The starting design was a 71-residue minibinder that laid two helices against a cytosolic protein from Bacillaceae. All structures and binding effects described here were inferred by computation, not observed in experiments.

Target sequence: MNSIYDLRKFLQNYGVFIYTGDREGDLDLFEMELKQLYEWNMIDALTLQKGLIILKKELTNHKRADKSSLTKCE

Starting design: SEARRRVMIEIVKVAKRLLMKAGLPPPVVMPISSAIVEEVVREYSDLPRQYEAVMRRVEELAEKKVAEYNQ

The two are predicted to dock like this:
């Protein structure tokens, strides 16, 4: 599990399907759901850590794009 | 849309809480809570403005889903 795409598919296997129209909102919900799975012992700590790293990376990238409007091109 | 996002998070939390309180196991709670959020988001266009109606609908759907699962 190495990308936001993999994490989204992983969560979909547990029935988690989130579309808020706001990428920050989607990422916040994904984090909450991932932590919930760990709390319920449905995933292990390694999987939780991998997922949290992916989410933090995606949130950082989104905040840069949002604040800079179009600073980052490809 | 920050207010909408906060309400959506609250919907998920409330739905999970109600489903677990009713005794549903975690693997069942996850997909059902997501389905409830989807139904509510589809039914209500302005979640923060309609907050009280939204939360009543969440409770109603949770009770309905629990009843379906216990049959």
């Amino acid at each position: 599990m190495n990308s936001i795409y993999d994490l989204r598919k992983f969560l979909q296997n547990y029935g988690v399907f989130i579309y808020t129209g706001d990428r920050e909102g989607d990422l916040d919900l994904f984090e909450m759901e991932l932590k919930q799975l760990y709390e319920w012992n449905m995933i292990d700590a390694l999987t939780l850590q991998k997922g949290l790293i992916i989410l933090k990376k995606e949130l950082t990238n989104h905040k840069r794009a949002d604040k800079s409007s179009l600073t980052k091109c490809e | 849309s920050e207010a909408r996002r906060r309400v959506m998070i609250e919907i998920v939390k409330v739905a999970k809480r109600l489903l677990m309180k009713a005794g549903l196991p975690p693997p069942v709670v996850m997909p059902i809570s997501s389905a409830i959020v989807e139904e509510v988001v589809r039914e209500y266009s302005d979640l923060p403005r309609q907050y009280e109606a939204v939360m009543r609908r969440v409770e109603e759907l949770a009770e309905k889903k629990v009843a379906e699962y216990n049959q």

On the binder's first helix, Arg5 formed salt bridges with target Asp22, Glu24 and Asp28, while Ile9, Val12 and Lys13 gathered around target Met32 and Lys16 paired with target Glu33. The binder's Met20 joined Pro26, Val29 and Met30 of its second helix around target Trp40, and its Ser34 hydrogen-bonded to a target loop. Each variant was compared with the parent sequence, meaning the best design up to that point.

Leucine in place of Arg5, set against the starting design, gave the predicted advantage to the variant. The salt bridges gave way to packing against target Gly25, Asp28 and Leu29, and binder Met30 gained a contact with target Met42. Nonpolar contact may have made up for the lost charge pairs. This variant became the parent sequence.

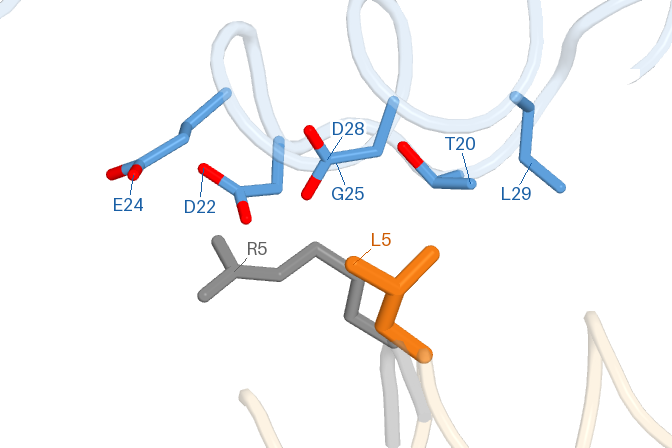
Leucine (orange) in place of Arg5 (gray), with target residues including Asp22, Glu24, Asp28 and Leu29 in blue. These views use one predicted model apiece and draw its polar contacts as dashes; the text counts only contacts that most of the models share.

With tryptophan in place of Pro26, the binder was expected to hold the target far less tightly. Proline had rested against target Trp40, and the variant could not be placed reliably. The large ring may not have fitted, or the second helix may have needed proline's rigidity.

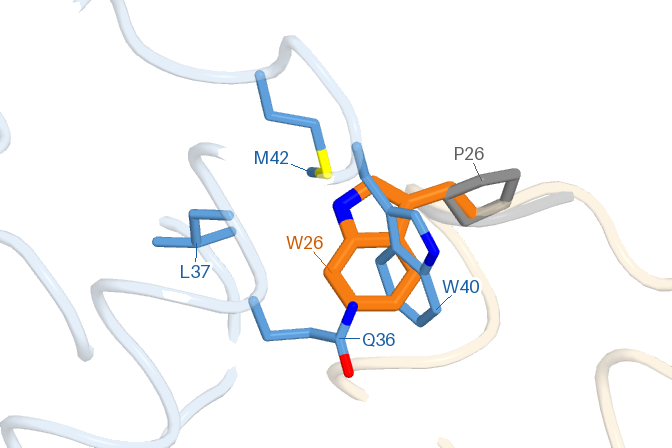
Tryptophan in place of Pro26, overlaid on the parent pose near target Trp40 and Met42.

When it came to glycine in place of Met30, predicted binding got much worse. Methionine had reached target Leu37, Trp40 and Met42, and no dependable binding arrangement emerged without it. Glycine probably left this hydrophobic patch uncovered and may also have loosened the helix.

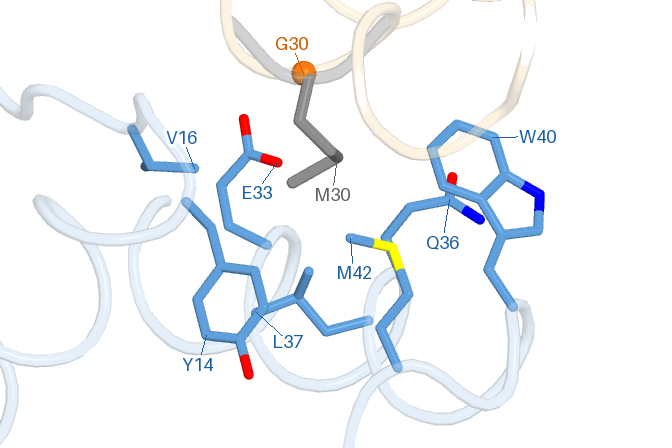
Glycine in place of Met30, overlaid on the parent pose near target Leu37, Trp40 and Met42.

The variant with arginine in place of Val29 was judged worse than the parent sequence in modelled binding. Valine had lain against target Trp40, whereas the variant's position was uncertain. A long, charged side chain was plausibly a poor substitute for a compact nonpolar one.

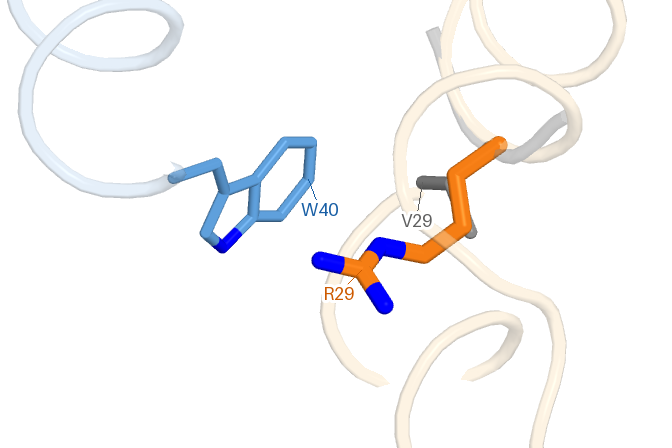
Arginine in place of Val29, overlaid on the parent pose beside target Trp40.

Between aspartate in place of Pro31 and the parent sequence, the computed advantage went to the parent. Proline had only grazed target Tyr14 and Gly15, while aspartate found no lasting partner and the binder sat differently. Such light contacts did not readily explain the loss.

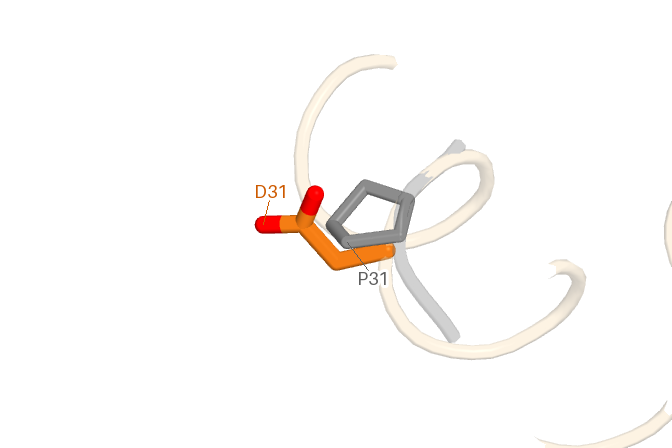
Aspartate in place of Pro31, with the parent binder overlaid on the variant's pose.

With tyrosine in place of Pro27, the binder was predicted to bind about as tightly as before. Proline's packing against target Met42 dwindled to a glancing touch, while binder Met30 picked up target Val16. These changes may have offset each other, and the parent sequence was kept.

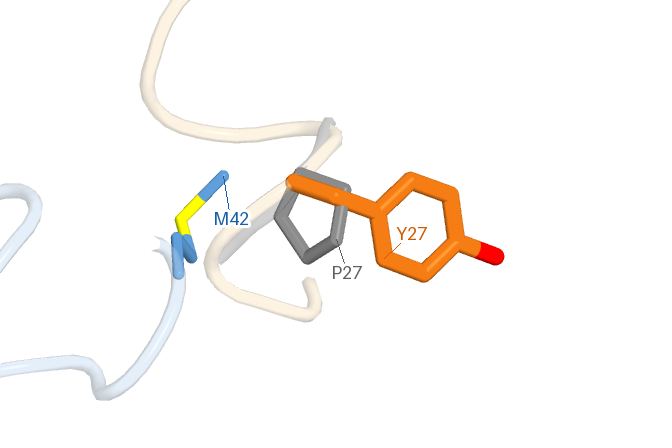
Tyrosine in place of Pro27, beside target Met42.

As for glutamate in place of Met8, computed binding fell sharply. Methionine had covered target Tyr19 and Thr20, and the variant had no convincing placement. Glutamate likely sacrificed nonpolar packing while bringing negative charge toward an already acidic stretch of the target.

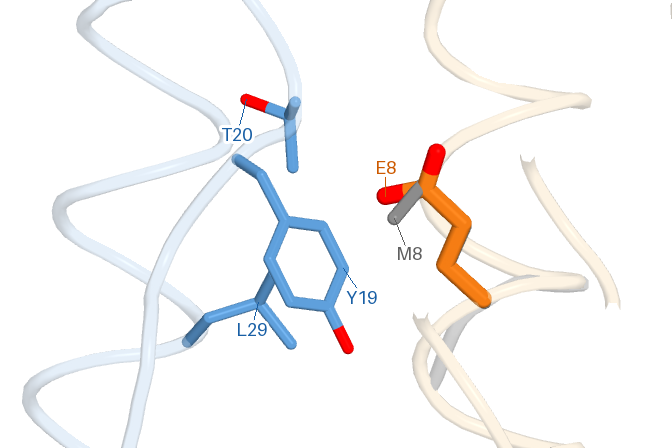
Glutamate in place of Met8, overlaid on the parent pose near target Tyr19, Thr20 and Leu29.

The variant carrying valine in place of Ser34 was rated far worse in predicted binding. Serine had hydrogen-bonded to the backbone of target Gly15 and Phe17, and the new complex could not be modelled with confidence. Valine had no hydroxyl to offer, and its branched side chain may have crowded the loop.

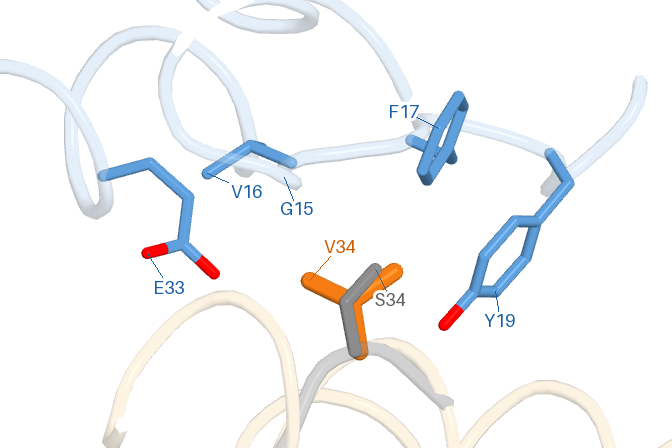
Valine in place of Ser34, overlaid on the parent pose near target Gly15, Val16 and Phe17.

Methionine in place of Ser34, weighed against the parent sequence, left a large predicted advantage with the parent. This side chain could not reproduce serine's hydrogen bonds either, and again no reliable pose appeared. Since methionine is flexible and unbranched, the difficulty seemed to go beyond branching, perhaps to size itself.

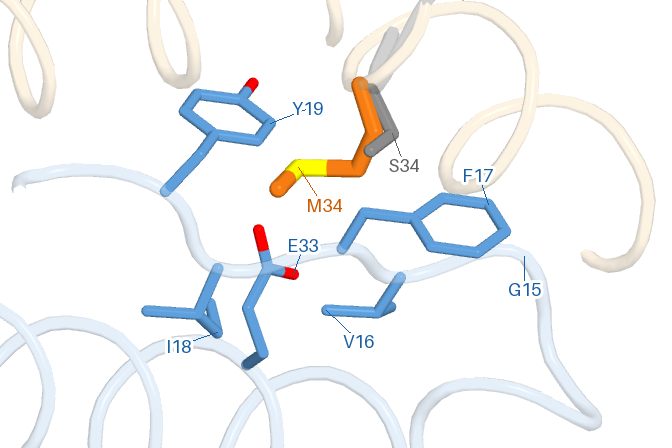
Methionine in place of Ser34, overlaid on the parent pose near target Gly15, Phe17 and Ile18.

With isoleucine in place of Met20, the binder was expected to bind less tightly. Both side chains leaned on target Trp40, so the contacts alone did not account for the difference. Methionine's flexibility may have allowed a closer fit to the ring.

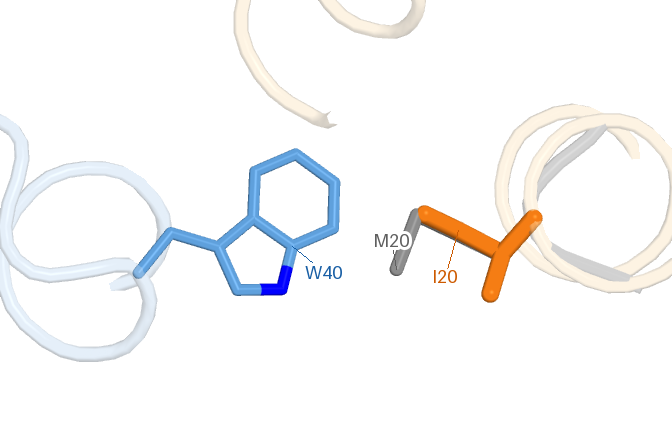
Isoleucine in place of Met20, beside target Trp40.

For methionine in place of Leu5 together with leucine in place of Pro31, modelled binding got worse. The binder shifted, so that its position 5 left target Gly25, Asp28 and Leu29 and merely brushed target Asn41 and Met42. The new leucine lost proline's faint contact with target Tyr14 and Gly15. Neither replacement could be blamed alone.

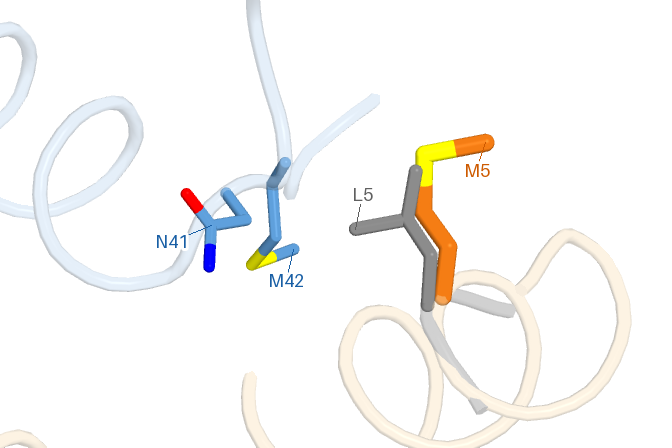
Methionine in place of Leu5 near target Asn41 and Met42, with the parent binder overlaid on the variant's pose.

The variant with phenylalanine in place of Pro26 was judged far worse in computed binding. No trustworthy arrangement replaced proline's fit against target Trp40. As with tryptophan, an aromatic ring appeared unable to stand in for proline's compact shape or backbone constraint.

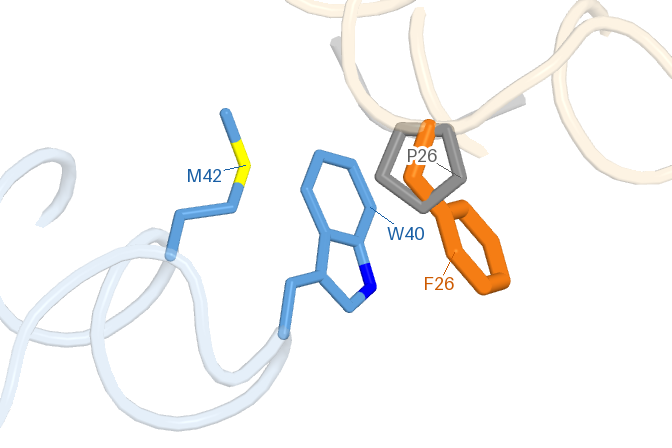
Phenylalanine in place of Pro26, overlaid on the parent pose near target Trp40 and Met42.

Comparing methionine in place of Glu38 with the parent sequence, the predicted advantage lay with the variant. Both residues packed against target Tyr19, but methionine probably offered that ring a better nonpolar surface. Binder Met30 also traded target Met42 for Glu33. The replacement was carried forward.

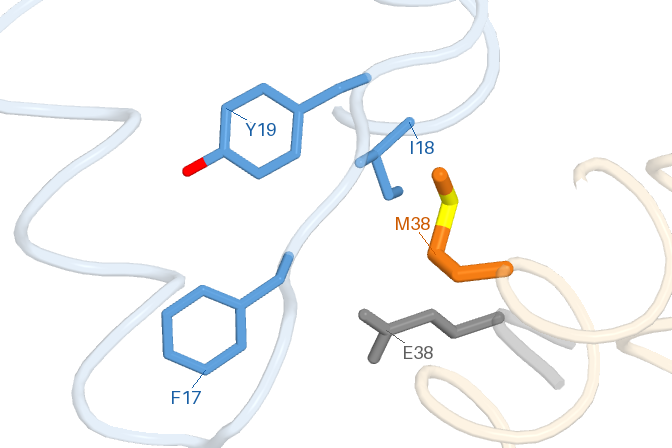
Methionine in place of Glu38, near target Phe17, Ile18 and Tyr19.

With arginine in place of Leu5, the binder was predicted to bind far more tightly. Leucine had packed against target Gly25, Asp28 and Leu29; arginine lay along target Asp22, Glu24 and Gly25 and formed salt bridges with Glu24 and Asp28. Binder Met8 and Met30 gained contacts, although Ile9 lost target Met32. Positive charge suited this acidic patch, yet the opposite replacement had been favored earlier. Binder Met38 was the only other difference, so the preference may have depended on it, though the contacts did not show how. This variant became the parent sequence.

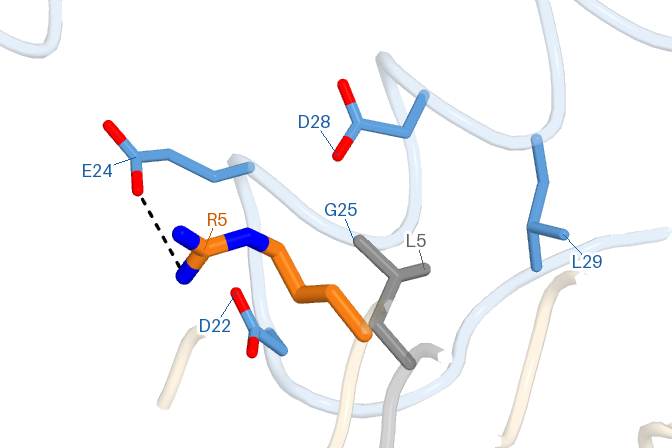
Arginine in place of Leu5, near target Asp22, Glu24, Gly25 and Asp28.

When it came to alanine in place of Ser1 plus lysine in place of Pro26, expected binding got much worse. The first position still skimmed target Asp22 and the second still met target Trp40, but packing was lost between binder Arg5 and target Asp22, and between binder Lys16 and target Gln36. Earlier variants made the missing proline the likelier cause, although this pair did not isolate it.

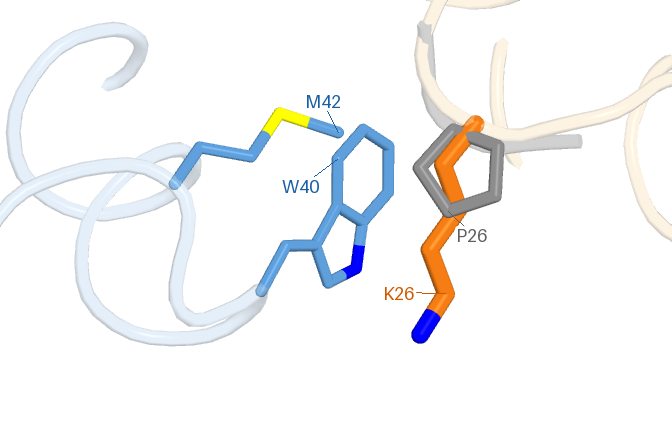
Lysine in place of Pro26, near target Trp40 and Met42.

The variant combining alanine in place of Ser34 with leucine in place of Val37 was judged better in predicted binding. Alanine exchanged serine's hydrogen bond to target Phe17 for packing against target Ile18. Leucine reached target Ile18 and Leu29, where valine had made no consistent contact, and binder Ile9 gained target Asp28, Leu29 and Met32. A small residue beside a longer hydrophobic one may have improved the fit, but their contributions could not be separated. Both were carried forward.

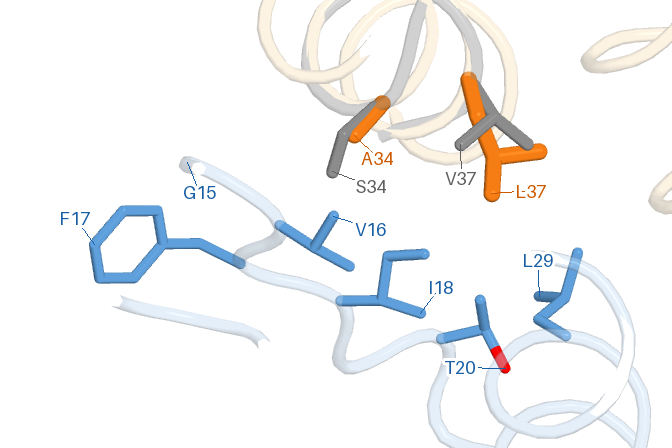
Alanine in place of Ser34 and leucine in place of Val37, near target Phe17, Ile18 and Leu29.

Tyrosine in place of Lys13 against the parent sequence was roughly a tie in computed binding. Lysine had lain against target Met32, which tyrosine scarcely reached, while binder Met38 gained target Thr20. The ring seemed to add little, and lysine stayed.

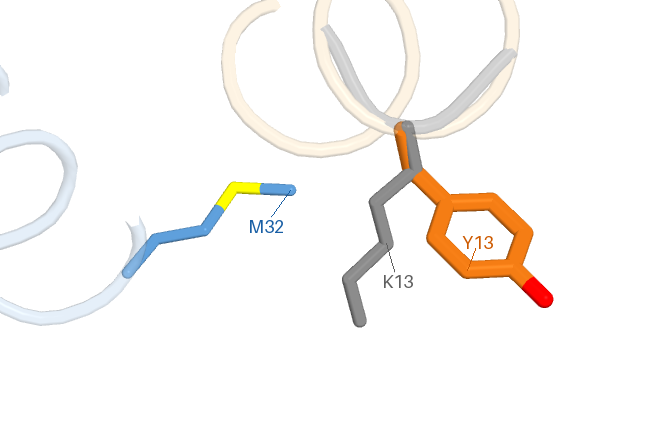
Tyrosine in place of Lys13, beside target Met32.

With aspartate in place of Ser45, the binder was expected to hold the target about as tightly as the parent sequence did. Neither residue in this binder loop engaged the target consistently, which probably explained the tolerance. The replacement was not kept.

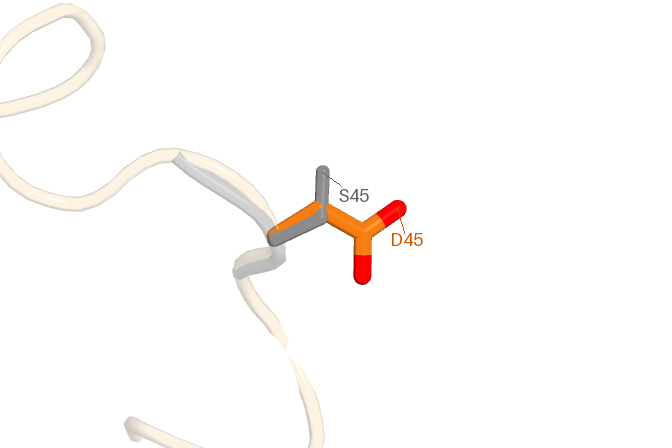
Aspartate in place of Ser45, with no target residue near enough to be drawn.

As for proline in place of Met30, predicted binding got worse. Methionine had spanned target Val16, Glu33, Gln36, Leu37 and Trp40, and proline retained only Trp40. Other contacts rearranged, with binder Arg5 losing its salt bridge to target Asp22. Proline likely lacked the reach and may have distorted the helix.

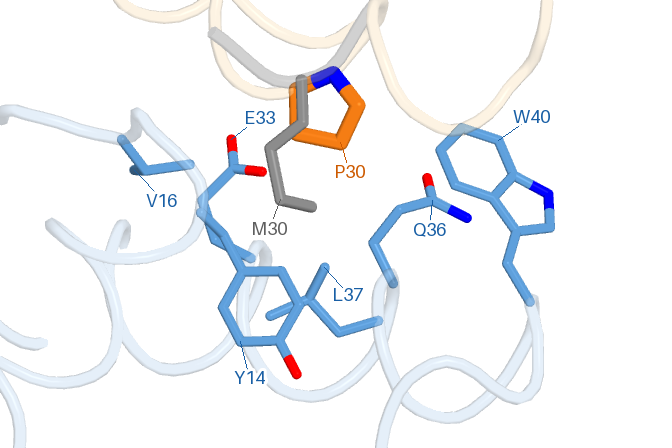
Proline in place of Met30, near target Val16, Glu33, Gln36, Leu37 and Trp40.

The best design overall carried alanine in place of Ser34, leucine in place of Val37 and methionine in place of Glu38. Its interface was modelled with confidence, and its predicted binding was far better than that of the starting design.

Final design: SEARRRVMIEIVKVAKRLLMKAGLPPPVVMPISAAILMEVVREYSDLPRQYEAVMRRVEELAEKKVAEYNQ

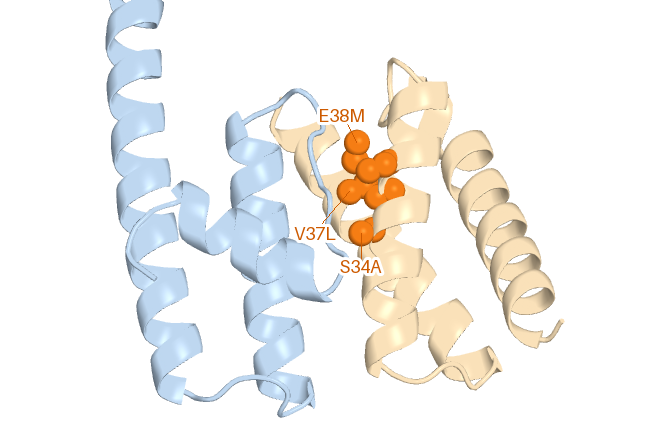
The final complex, with the target pale blue, the binder pale orange and side chains that differ from the start as orange spheres.

Taken together, the predictions favored nonpolar coverage of two target regions. Around target Trp40, the binder did best with Met20, Pro26, Val29 and the long side chain of Met30. Along the target loop containing Ile18, Tyr19 and Thr20, it did best with Met8, Met38 and a small Ala34 paired with Leu37. Binder Ile9 and Val12 covered target Met32, and binder Lys16 paired with target Glu33, although these three positions were never varied. Binder Arg5 was strongly preferred over leucine at the target's acidic patch, but only once Met38 was present.

Binder positions 13, 27 and 45 each tolerated the one replacement tried. The predictions disfavored larger residues at 26 and 34, glycine or proline at 30, glutamate at 8, arginine at 29 and isoleucine at 20, and both variants that removed binder Pro31 shifted the pose and ranked lower.